A minibinder on the strands of UPF0235 protein A2Z14_09220

The surface covered by the binder was a stretch of β-strands and adjoining loops on UPF0235 protein A2Z14_09220, from Chloroflexota, with small and aliphatic side chains lying among polar and acidic ones. All structures and binding outcomes here were computed, not measured.

Target sequence: MRNFRLHDGKHGAALTIRVTPRARKTEFSGIMEDGTIRIRISAPPVEGKANKALIHFLSKVLKVRKNRIEIVAGEKSLDKIVSILDMTAEQVQERIMEHFQFK

Starting binder, 63 residues: MSVEELAKALEKLVEKGIIEVDEEQLEEYKEAIRSMPGGSPEERKAGMSLFIILILAEERESQ

In the starting model, the binder's first helix lay across target A14, V72 and E70, and its third helix reached target D79 and I81. Each step mutated the baseline, meaning the best design so far. Mutations always refer to the binder.

With A9F/I52Y/L56M/R60I, the complex was predicted to form far less readily. Binder A9 had sat against target V72, and I52 against target I81. Aromatic rings may have crowded these spots, but the variant could not be placed reliably enough to tell.

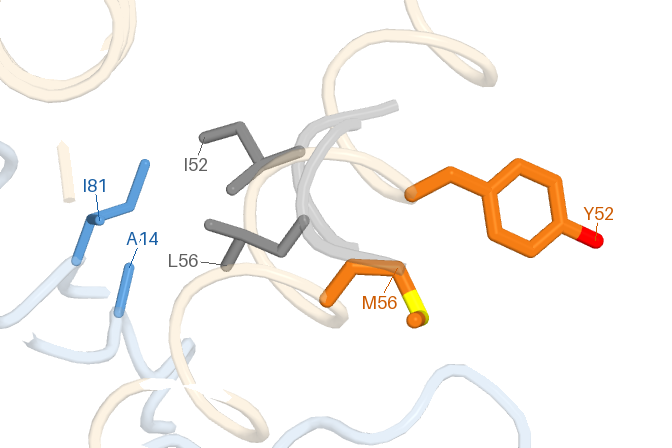
I52Y and L56M overlaid on the earlier pose near target A14 and I81, with old side chains gray, new ones orange and target residues blue. Throughout, dashed lines are the polar contacts of just the one model drawn; only those that persist from model to model count as bonds in the text.

For E5Y/K12Q/L13E/I18V, predicted binding was sharply down. The mutations removed the binder K12 charge that paired with target E70 and put a carboxylate where L13 had covered target A14. Either could have been costly, though no dependable pose emerged.

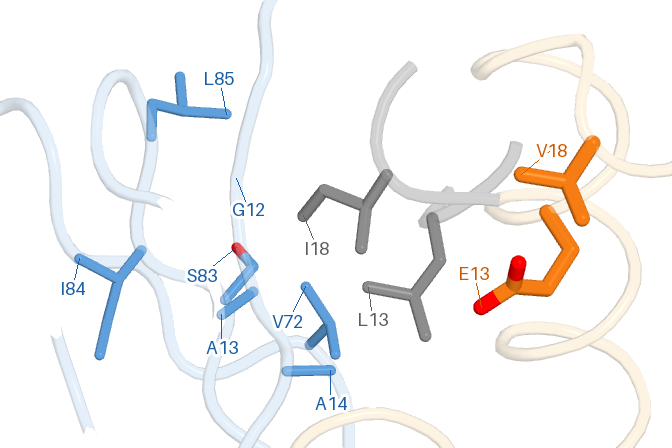
I18V and L13E overlaid on the earlier pose, with target G12, A13, A14 and S83.

When A9L/K16I/G17L/S49T was introduced, modelled binding was greatly weakened. Binder K16 had formed a salt bridge with target E70 while resting on S83 and L85. Isoleucine could offer packing but no charge, and position 9 had grown again. The variant's placement was uncertain.

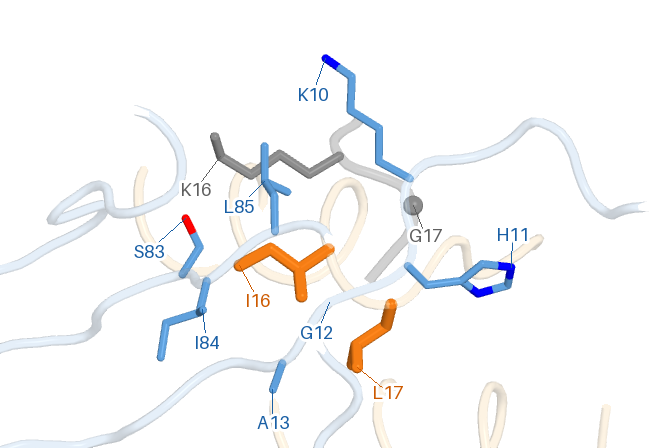
K16I and G17L overlaid on the earlier pose, near target K10, G12, S83 and L85.

K16V/G17L/K45Y/A46H gave a complex expected to form less readily. It lacked the binder lysines that had paired with target E70 and D79, so lost charge complementarity was a reasonable suspect, although the model settled on no clear arrangement.

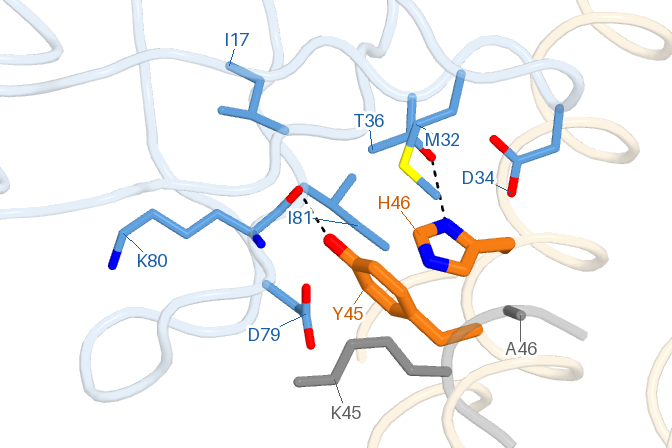
K45Y and A46H beside target D34, T36 and D79.

The prediction for A32E/K45R/S49I/I53K was that binding went up. The pose shifted, and binder residues that had only grazed the target became engaged: I49 packed against target T16, while K53 lay along T16 and hydrogen-bonded to it and to the backbone of target D34. Lysine suited this polar patch, having an aliphatic stem and a donor at its tip. Binder R45 kept the salt bridge to target D79, and E32 made no lasting contact. The credit could not be divided, but all four mutations entered the baseline.

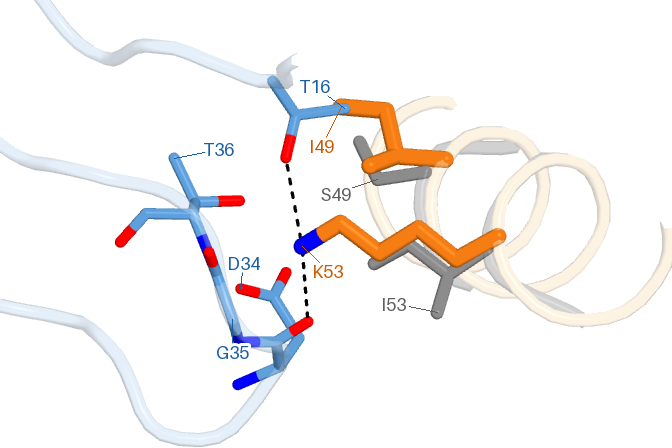
I53K and S49I with target T16, D34, G35 and T36.

Introducing E5D/I18A/A46K/L56F weakened predicted binding. Binder E5 had hydrogen-bonded to the backbone of target G74, and I18 had covered target G12, A13 and S83. The shorter replacements may have fallen short of those partners, but the pose was too doubtful to show it.

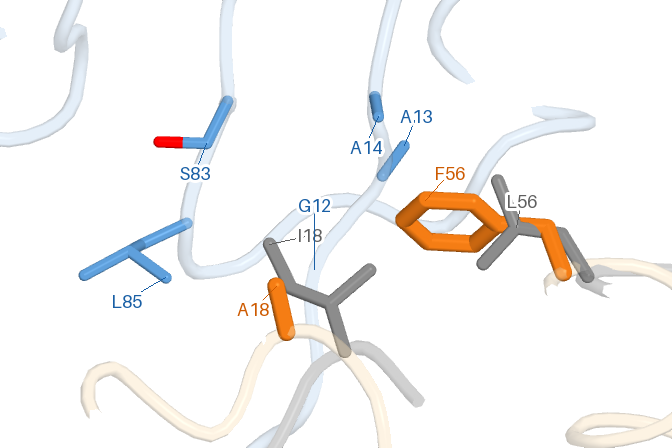
I18A and L56F near target G12, A13, A14 and S83.

With L13E/K16L/I18T/I49L, the complex was expected to form much less readily. Binder positions 13 and 18, which had covered the small residues from target G12 to A14, became polar, while position 16 lost its charge opposite target E70. Burying polar groups without partners is generally expensive, though there was no trustworthy geometry to inspect.

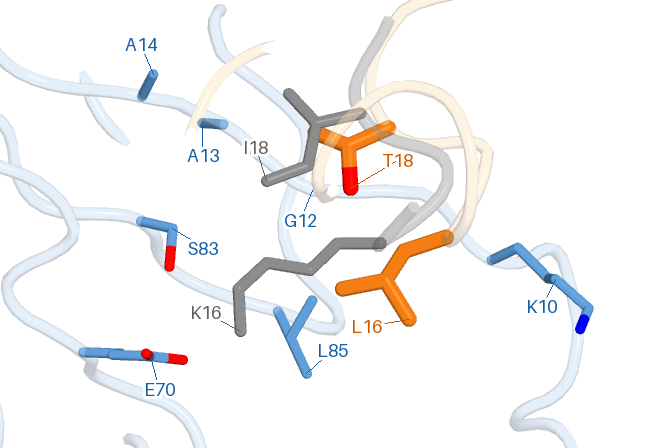
I18T and K16L overlaid on the earlier pose, with target G12, A13, E70 and S83.

For E5W/I18L/I52Y/R60I, computed binding fell steeply. Tryptophan removed the binder carboxylate that had bonded to target G74, leucine reshaped the contact with target G12 and A13, and tyrosine was again introduced near target I81. No convincing pose was found, and the cause stayed open.

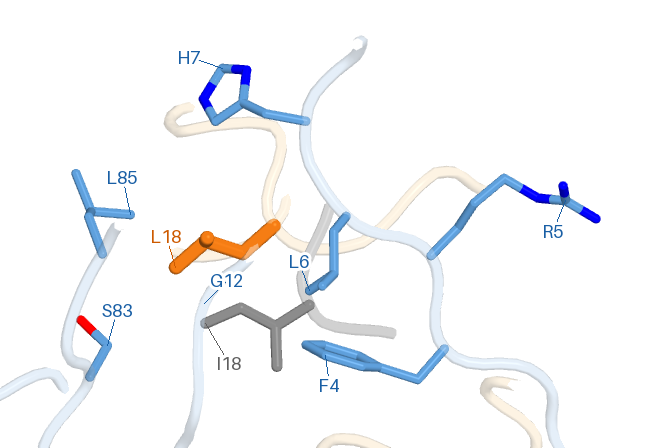
I18L among target F4, L6, G12, S83 and L85.

When I19L/E20N/E28R/I52F was introduced, predicted binding improved. Binder I52 had by now only brushed target I81, whereas F52 packed against it, and binder I49 gained contact with target D79. The other mutations made no steady contact, so better hydrophobic filling by the ring was a plausible, though not isolated, explanation. It also argued against size alone as the trouble with the I52Y variants. All four mutations were carried forward.

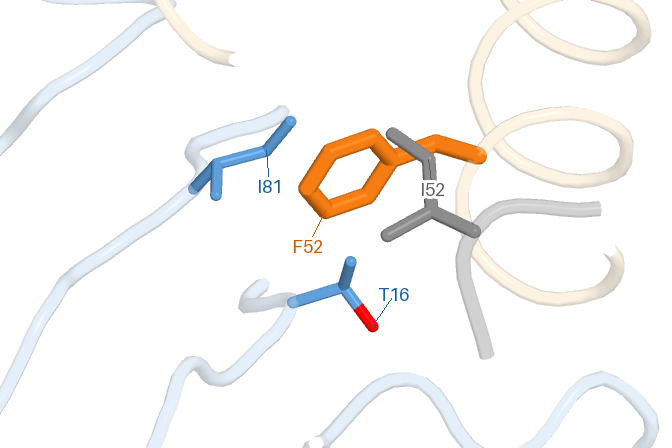
I52F with target T16 and I81.

L19I/K53L/L56F/A57V gave a complex predicted to form less readily. Binder K53 had hydrogen-bonded to target T16 and the D34 backbone; leucine could do neither and lost steady contact altogether. The pose shifted, and binder I49 left target D79. As the other mutated positions had no steady contact before or after, the missing donor was the likeliest cause.

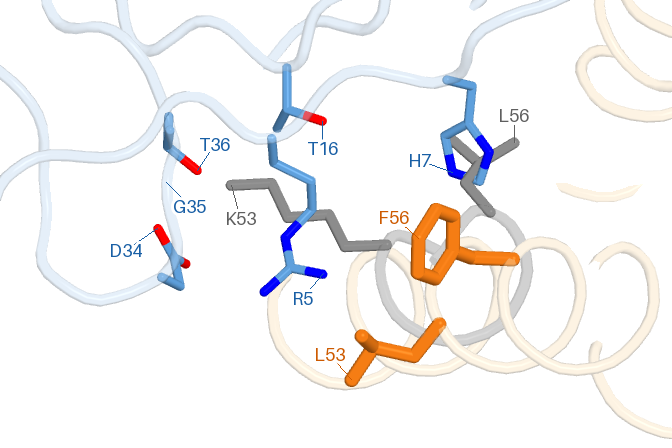
K53L and L56F near target T16, D34, G35 and T36.

Predicted binding for L13I/G17E/R45K/F52N was far down. Asparagine replaced the binder ring on target I81 with a small polar group, and isoleucine changed the shape presented to target A14. Lysine at 45 had paired with target D79 before, making it a weaker suspect. The binder's position could not be resolved.

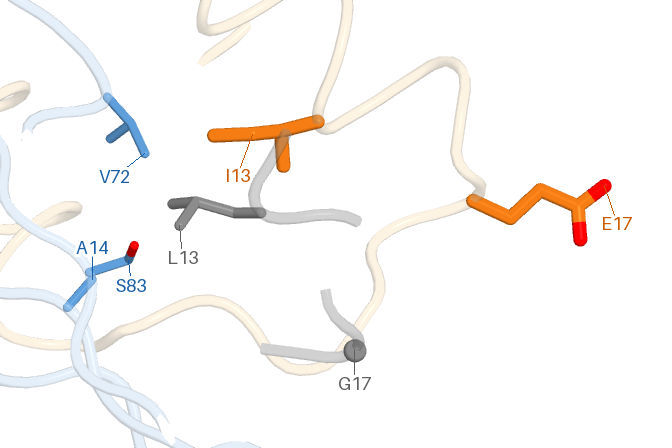
L13I and G17E overlaid on the earlier pose, with target A14, V72 and S83.

Introducing M1W/A9S/L13S/L56I greatly weakened modelled binding. Binder M1 had lain against target D79, K80 and I81, where a rigid indole might fit poorly. The serines also stripped hydrophobic surface from the helix facing target V72 and A14. Without a reliable pose, these remained inferences.

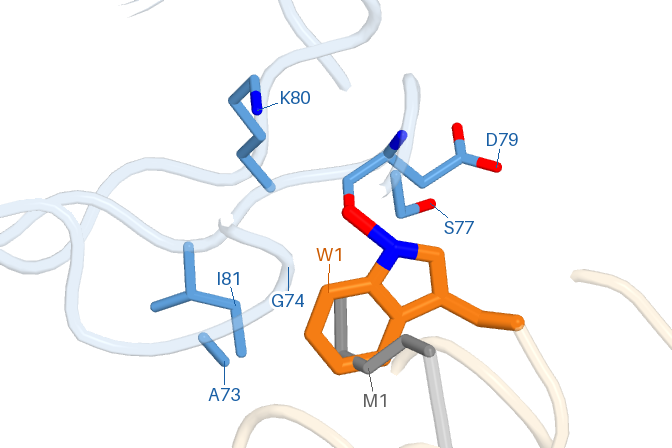
M1W beside target A73, G74, S77, D79, K80 and I81.

With K16E/L19V/I49M/E59Y, the complex was expected to form less readily. Binder E16 hydrogen-bonded to target S83 and touched L85, but it put a negative charge beside target E70 in place of a salt bridge, which probably hurt. Binder M49 packed on target T16 where I49 had touched D79. Elsewhere, binder M1 lost target I81, and K53 lost its hydrogen bond to target T16.

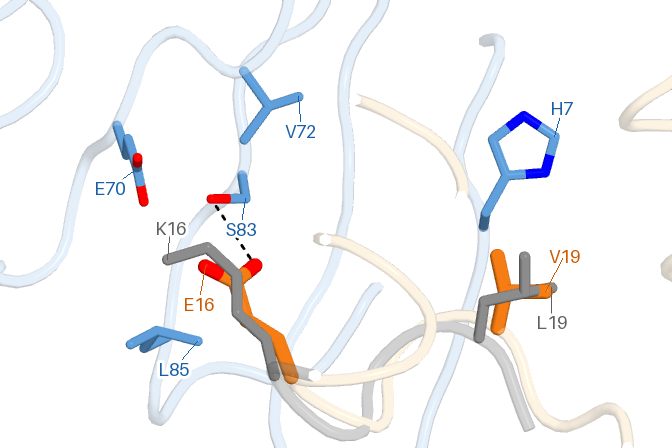
K16E and L19V near target E70, V72, S83 and L85.

For I33V/F51L/L54Q/E61A, predicted binding was sharply up. None of these positions held a steady contact with the target before or after, and binder I49 and K53 actually lost packing on target D79 and D34, respectively. The contacts did not explain the gain; a change in how the binder's own helices packed was one possibility. This variant became the baseline.

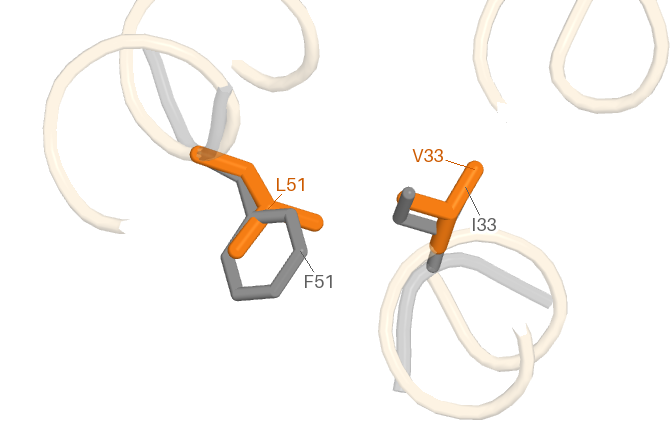
I33V and F51L, with no target residue close enough to be drawn.

When A9I/K12R/K16Y/I18R was introduced, computed binding was much weakened. Arginine preserved the charge at binder position 12, but tyrosine removed the K16 bridge to target E70, a charge arrived where I18 had covered target G12 and A13, and position 9 grew against target V72. The model gave no firm pose to distinguish these effects.

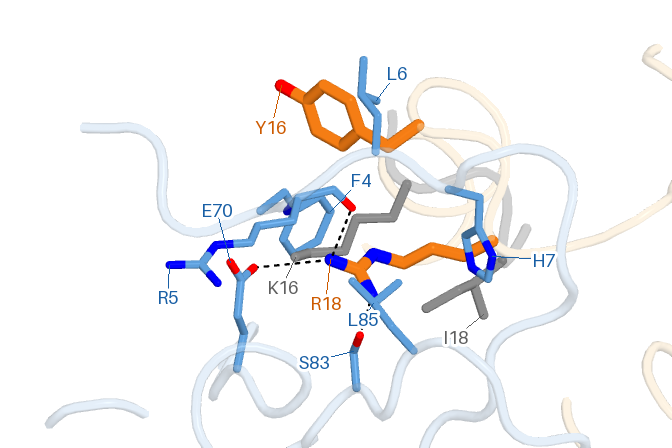
I18R and K16Y near target F4, L6, E70, S83 and L85.

P37A/A46R/K53H/E59S gave a complex predicted to form about as readily. Binder H53 packed against target T16 and hydrogen-bonded to it, as lysine had, suggesting that this bond mattered more than the particular side chain. Binder L50 picked up contact with target D34, and the other mutations made no steady contact. The baseline was kept.

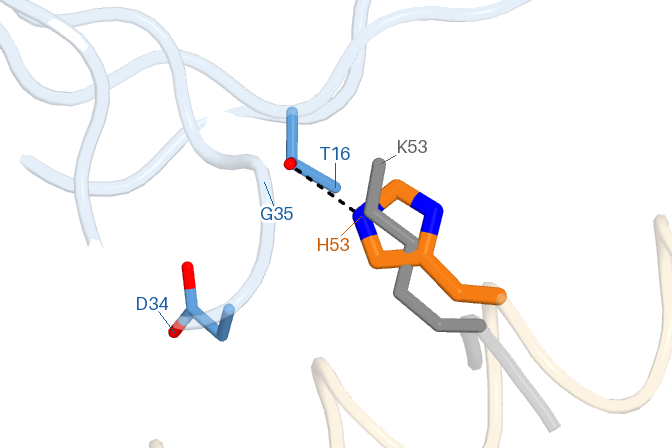
K53H with target T16, D34 and G35.

The prediction for M1F/A9L/I18A/R45V was a large drop in binding. Valine could not replace the salt bridge from binder R45 to target D79, and alanine offered less cover for target G12 and A13. Bulkier shapes at binder positions 1 and 9 may have added strain, but the docking was too uncertain to say.

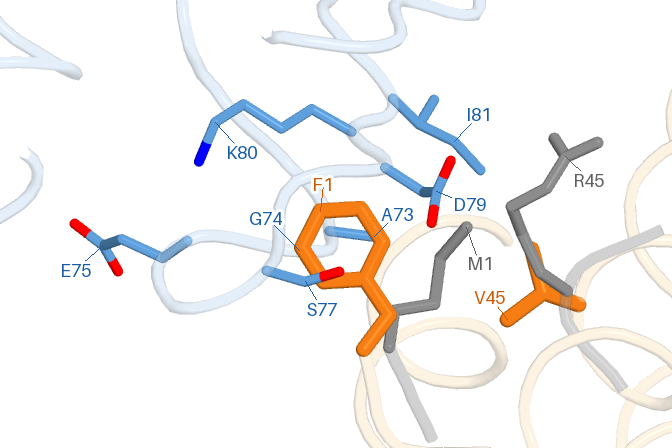
M1F and R45V overlaid on the earlier pose, with target A73, G74, D79 and I81.

Introducing V3P/I49T/L50K/L51F greatly weakened predicted binding. Binder position 49 left target T16 to touch D34 and hydrogen-bond to T36, and binder F52 lost T16 as well. The new bond evidently did not compensate. The remaining mutations made no steady contact, though a proline early in the first helix or the return of F51 could have acted through the fold.

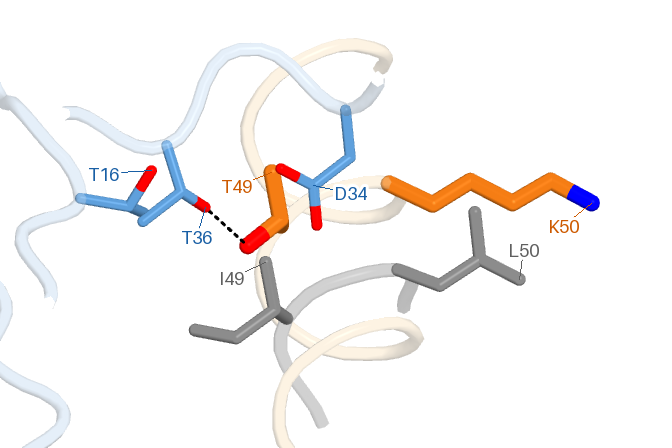
I49T and L50K near target T16, D34 and T36.

The best design overall was the one produced by I33V/F51L/L54Q/E61A, which also carried A32E/K45R/S49I/I53K and I19L/E20N/E28R/I52F. Its interface was modelled with confidence, and it was predicted to bind far better than the starting design.

Final sequence: MSVEELAKALEKLVEKGILNVDEEQLERYKEEVRSMPGGSPEERRAGMILLFKQILAEERASQ

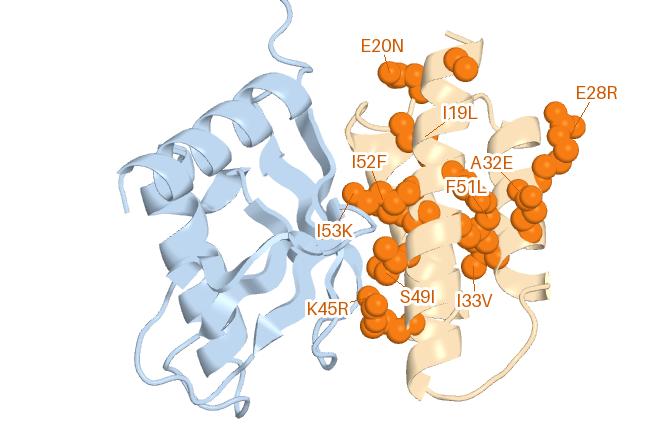
The final complex, with the target pale blue, the binder pale orange and side chains that differ from the start as orange spheres.

Since mutations always came in groups, the preferences at single positions were inferences. The predictions favored close-fitting nonpolar side chains over the target's strands: binder A9 on target V72, L13 on A14, and I18 on G12 and A13. At the N-terminus, they favored keeping binder M1 against target A73, G74 and I81, and E5 within hydrogen-bonding reach of the G74 backbone. Positive charges suited the acidic sites, with binder K12 and K16 at target E70 and R45 at target D79, even though R45 also lay near target R18.

On the third helix, the predictions favored binder I49 and F52 over target T16 and I81, with a hydrogen-bonding residue, lysine or histidine, at binder position 53 for target T16. They disfavored designs with bulk at binder position 9, polar groups at 13, 18 or 52, a purely aliphatic residue at 53, or the loss or reversal of the charges facing target E70 and D79. Positions away from the interface also deserved attention, since the one large predicted gain in a single step came from residues with no steady contact with the target.